# Editing a nanobody against an Actinomycetes DUF4440 protein

The starting design is a 118-residue nanobody modelled against a largely helical patch on a DUF4440 domain-containing protein from Actinomycetes.

Target sequence: MTQAQELDIDAIKATISELENKRYTAIVDGDLDTFASCCHPNLVYTHSDGSRDTVDSYLNKVTSGFYVYHRIDHPTEDILVSGDTAIVVGEMNASITANGNEKELVNNSIAVWVKENDQWLLLAYQPTPRPSH

Starting nanobody: QVQLVESGGGLVQAGGSLRLSCAASGSTSSLAMMGWYRQAPGKERELVAAISIRGSYTYYADSVKGRFTISRDNAKNTVYLQMNSLKPEDTAVYYCAAREKGRPSPYWGQGTQVTVSS

Predicted starting complex, target first:
């Protein structure tokens, strides 16, 4: 890898880190327009219970209060960049209410970002519960 | 803190229409969603409709889809519920609700009675 390619990848990782902060902050704040602006129209959003949503069905559930996010800690372990794809390897640890039930989530997560028309968009998200040990 | 004031309830014949209003005041910059719940005698309070604070996303209970429309006047922090084709089953106390960012429990209005006679 050349020195110029390393600088480009570092810039991409910084951009992806900002977008990850933006999307998580937006969902805690209920700023659904900002969250949607981060999303690819074909987003597959998977929840830790295995259920799946599109952008629209997810935001309908947030609007109705089916999902309420009180706090999200999302440390990044790595960002893997390959061409126009960036994969965030990290955690998603959250205090939420889901369908009226308060829950604490402790997850590993994968988020897939793709670059289209000079814009990075979230294409897939999937958390996996970590063992309680 | 947030205060909610409802208006527009009343008595209407089946098939008629009513428009509820809810004005929010206080620390309204902290709000993420506003909506309407209803509670009939002997029943649990149920969500009827909700709208995101910027108005782009809405939710409707299946029982009211196509008949009720939620909307928001962003300049006045006021949410409206247009209720058309009313049925006796819509009879309830309707409560305005507003949820703050990151908080599970909404603020509640005082409630307004809607009675639909057959």

All structures and binding outcomes here are computed rather than measured. Numbering runs sequentially along each chain and follows no antibody scheme.

The binder's CDR1 rests M33 against target L32, V62 and T63. In CDR2, Y57 lies on target L32, A36 and L59, Y59 meets target S64, and R54 forms a salt bridge with target D31. CDR3 reaches target V28, D29 and H70.

## Trial 1: I51F

Binder I51, in CDR2, only grazes target T63. With phenylalanine here, the modelled interface deteriorates sharply, and the starting design remains the running best. No reliable pose emerges. This position usually faces the nanobody's core, where a bulky ring may distort CDR2.

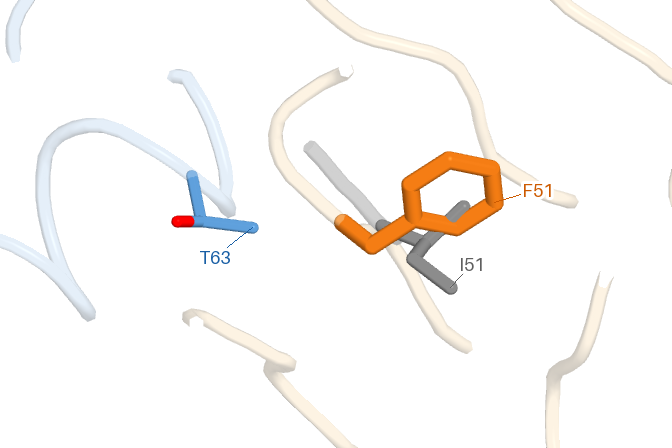
I51F beside target T63, with the old side chain gray, the new one orange and the target blue. In every panel, a dashed line is a polar contact in that particular model; a bond that most other predictions lack is treated as absent in the text.

## Trial 2: M33F

Binder M33 sits against target L32, V62 and T63. Swapping it for phenylalanine makes the modelled interaction much stronger, and this becomes the running best.

F33 keeps those contacts and adds target G30. Elsewhere, binder P104 gains target T97, while binder S52 loses target L32. The rigid ring probably fills this mostly nonpolar patch better than flexible methionine.

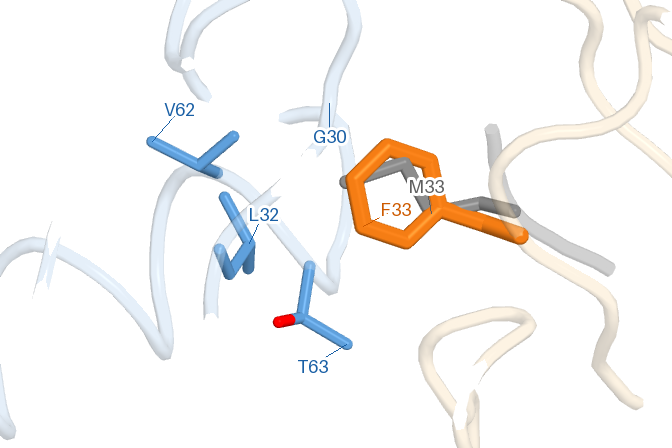
M33F among target G30, L32, V62 and T63.

## Trial 3: S30G

Binder S30, in CDR1, has no lasting contact with the target. Predicted affinity is essentially unchanged with glycine, and serine stays. Glycine makes no steady contact either, suggesting that this side chain matters little.

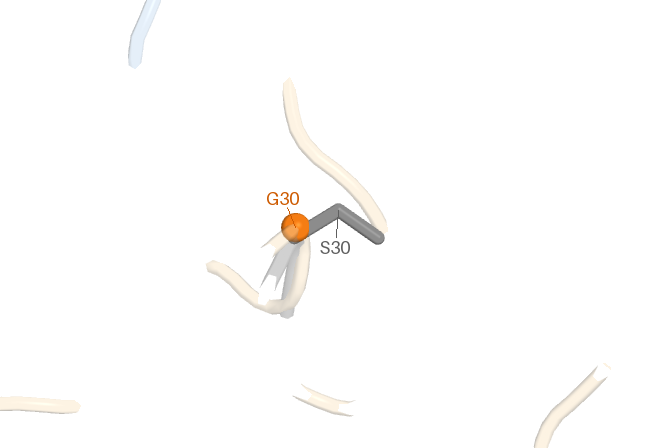
S30G, with no target residue near enough to draw.

## Trial 4: R99L

In the running best, CDR3's R99 hydrogen-bonds to the backbone of target V62 and T63. Leucine is predicted to destabilize the complex severely and is dropped. The variant cannot be placed with confidence. Backbone carbonyls near a helix end often welcome hydrogen-bond donors, and leucine's side chain has none, which may explain the loss.

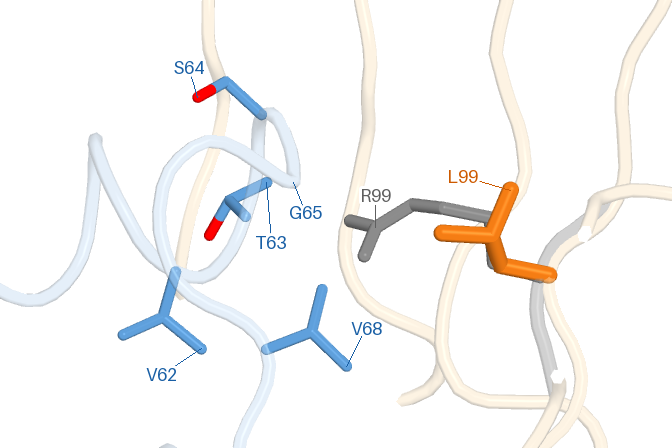
R99L near target V62, T63, S64, G65 and V68.

## Trial 5: Y57I

Binder Y57 now lies against target L32, D33 and L59. Predicted affinity decreases steeply with isoleucine, so tyrosine stays. The new pose is uncertain, but a shorter, branched side chain probably cannot span the surface that the ring covers.

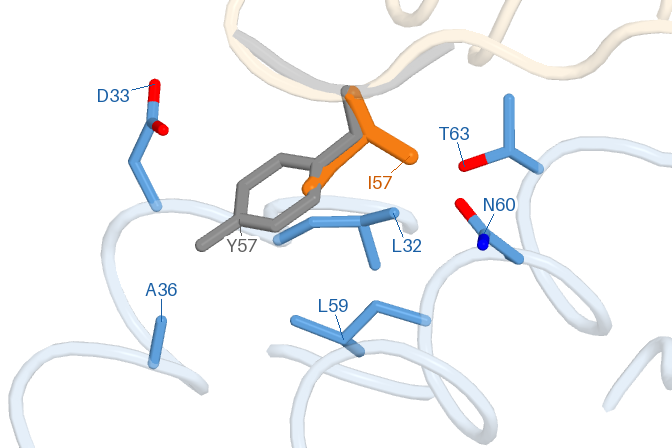
Y57I with target L32, D33, A36 and L59 among its neighbors.

## Trial 6: G102N

Binder G102, in CDR3, hydrogen-bonds through its backbone to target H70. With asparagine, the modelled interaction gets much weaker, and the edit is discarded.

N102 holds no steady contact. Binder S56 and Y57 gain backbone hydrogen bonds to target D33, but binder A50, Y57 and Y59 lose packing against target T63, D33 and S64, respectively. Glycine may permit a close approach or loop shape that asparagine disrupts.

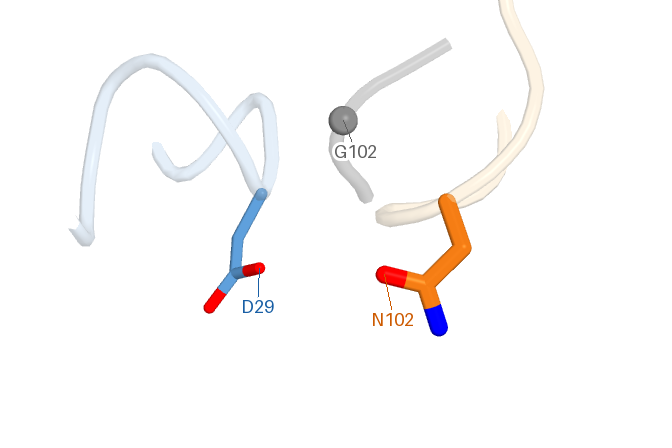
G102N near target D29.

## Trial 7: F33T

Binder F33 covers target G30, L32, V62 and T63. On changing it to threonine, the modelled interface deteriorates greatly, so F33 is retained. There is no dependable pose to inspect. Threonine is smaller and more polar than phenylalanine or methionine and likely leaves the patch poorly filled.

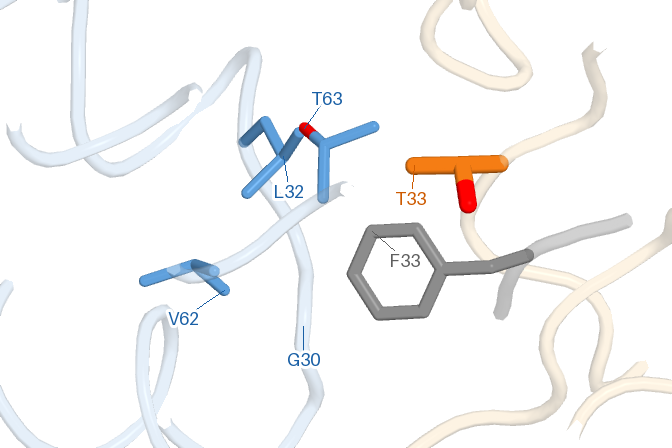
F33T among target G30, L32, V62 and T63.

## Trial 8: Y59R

Binder Y59 leans on target T63 and S64. Arginine brings a large decrease in predicted affinity and is not kept. The binding geometry is unresolved, though a flexible, charged chain plausibly makes a poor substitute for the ring's broad face.

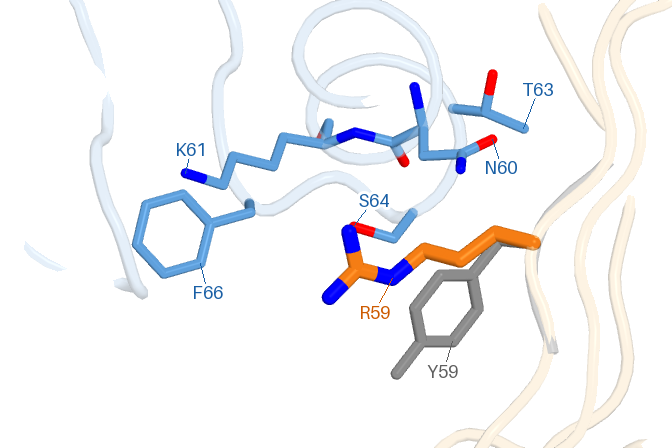
Y59R near target N60, K61, T63, S64 and F66.

## Trial 9: A50L and T58Q

In CDR2, A50 sits against target T63, while T58 just brushes target N60 and T63. Together, leucine and glutamine make the modelled interaction far weaker, and neither is carried forward.

L50 still meets target T63, but Q58 has no stable partner. Binder S52 and R54 gain polar contacts with target D33, while binder F33 loses target G30 and V62, and framework L47 loses target S64. The larger leucine might push the binder out of position, but the two edits' effects cannot be separated.

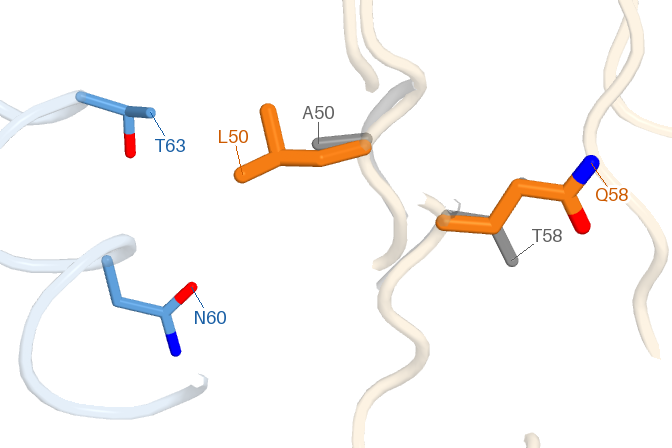
A50L and T58Q beside target N60 and T63.

## Trial 10: T58L and K101Q

Binder T58 skims target N60 and T63, and CDR3's K101 rests against target D29. This pair of edits is predicted to destabilize the complex greatly, leaving the running best unchanged. No trustworthy pose results. Losing a positive charge beside aspartate could contribute, as could replacing a strand-friendly threonine.

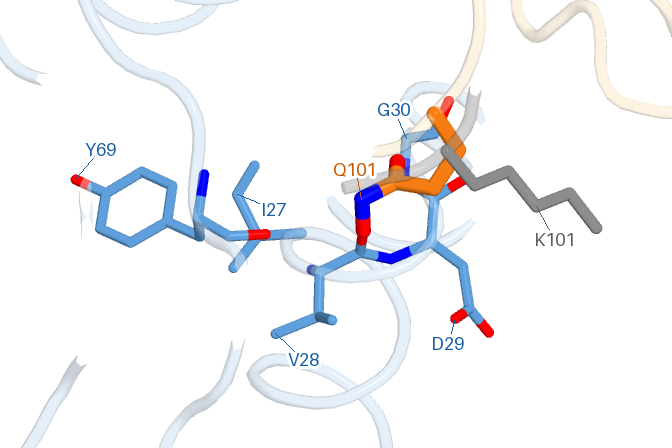
K101Q near target I27, V28, D29, G30 and Y69.

## Trial 11: S52P and K101R

Binder S52 lightly touches target T63, and binder K101 contacts target D29. With proline and arginine in their places, predicted affinity stays about level, and the pair is not adopted.

P52 packs against target L32, and R101 stays on target D29. Binder R54 gains packing with target D31, while binder Y57 trades its contact with target D33 for a backbone hydrogen bond to target T63. Arginine preserves the charge, which may help, although the edits could also offset each other.

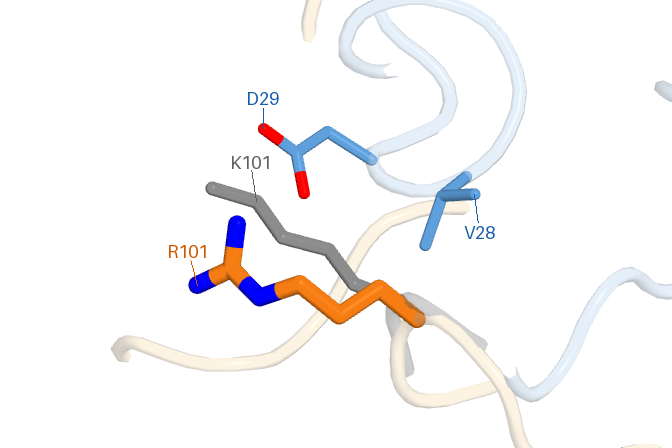
K101R beside target V28 and D29.

## Trial 12: S52A and P104A

Binder S52 grazes target T63, while CDR3's P104 lies on target V68, H70 and T97. With alanine at both positions, the modelled interface improves, giving a new running best.

A52 lightly touches target G30, L32 and T63, and A104 keeps target V68 and T97. New hydrogen bonds link the backbone of binder S56 to target D33, and binder Y57 to target D56. The small side chains may let the loops settle more favorably, though neither edit can be credited alone.

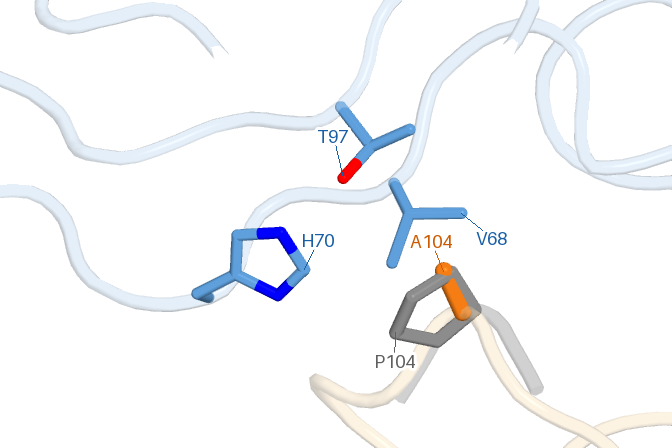
P104A beside target V68, H70 and T97.

## Trial 13: I51L

Binder I51 still makes only glancing contact with target T63. Leucine leaves the modelled interaction about as strong, and isoleucine stays. L51 touches the same residue just as lightly. Set against I51F, this suggests that the position accepts a similarly sized aliphatic side chain more readily than a ring.

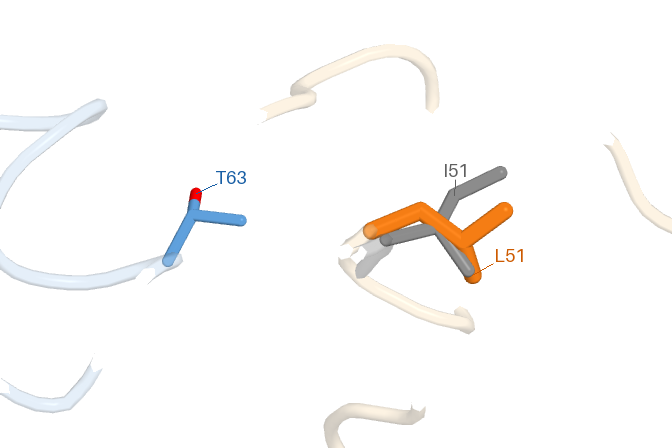
I51L beside target T63.

## Trial 14: R54N and Y57W

Binder R54 now hydrogen-bonds to the backbone of target D29. Binder Y57 covers target L32, A36 and L59 and hydrogen-bonds to target D56. With asparagine and tryptophan, predicted affinity decreases sharply, and both are dropped.

The pose is too uncertain to read. Asparagine has less reach than arginine, and tryptophan adds bulk while lacking tyrosine's hydroxyl, so either or both could be responsible.

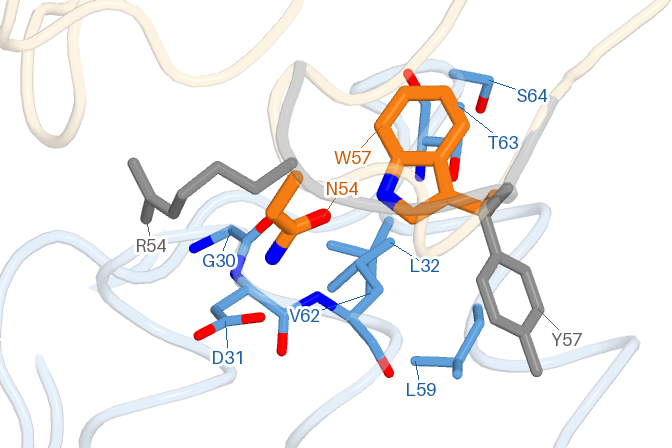
R54N and Y57W near target residues including D31, L32, L59 and T63.

## Trial 15: R99K

Binder R99 hydrogen-bonds to the backbone of target V62 and T63. Substituting lysine is predicted to destabilize the complex severely, so arginine remains. No convincing pose is found. Since lysine and leucine both fare badly, arginine's reach and forked array of donors probably matter beyond charge alone.

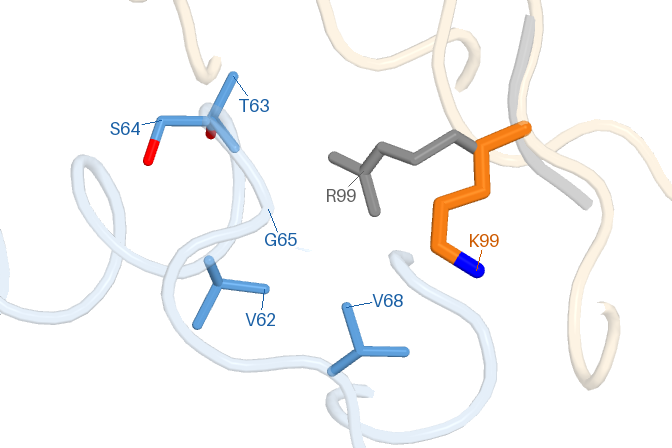
R99K near target V62, T63, S64, G65 and V68.

## Trial 16: K101N

Binder K101 lies against target D29. The modelled interaction gets weaker with asparagine, and lysine is kept. N101 still meets target D29, so the contacts alone do not explain the decline. Lost charge attraction is plausible and would fit the paired trials containing K101Q and K101R.

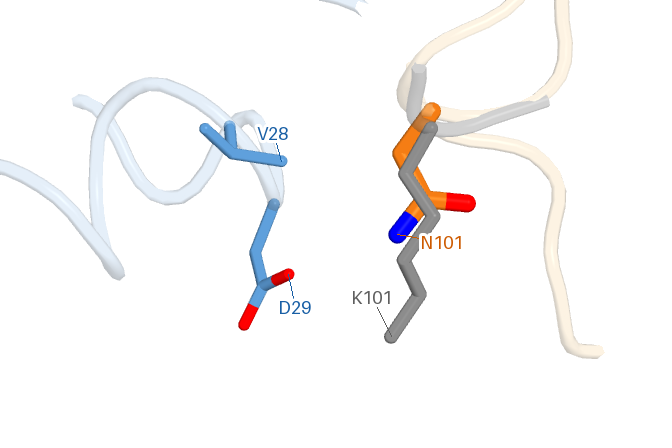
K101N beside target V28 and D29.

## The design with M33F, S52A and P104A

The overall best carries these three edits. Its interface is confidently modelled, and its predicted binding is much stronger than the starting design's.

Final nanobody: QVQLVESGGGLVQAGGSLRLSCAASGSTSSLAFMGWYRQAPGKERELVAAIAIRGSYTYYADSVKGRFTISRDNAKNTVYLQMNSLKPEDTAVYYCAAREKGRASPYWGQGTQVTVSS

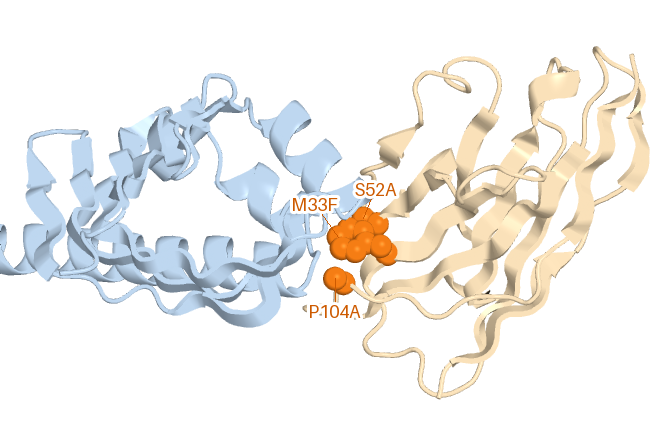
The final complex, with the target pale blue, the binder pale orange and the M33F, S52A and P104A side chains as orange spheres.

## What this target wants from a binder

The predictions favor aromatic packing around target L32, L59, V62, T63 and S64, supplied by phenylalanine at binder position 33 and tyrosines at 57 and 59. In CDR3, they favor arginine at 99 for the target's backbone, glycine at 102 beside target H70, and probably a positive charge at 101 beside target D29. Alanines at binder positions 52 and 104 are favored as a pair.

On the binder, the predictions argue against a small polar residue at 33, phenylalanine at 51, asparagine at 101 or 102, giving up either tyrosine ring, and replacing R99 even with lysine. Keeping A50, R54 and T58 is the cautious choice, since edits there fare poorly but appear only in pairs.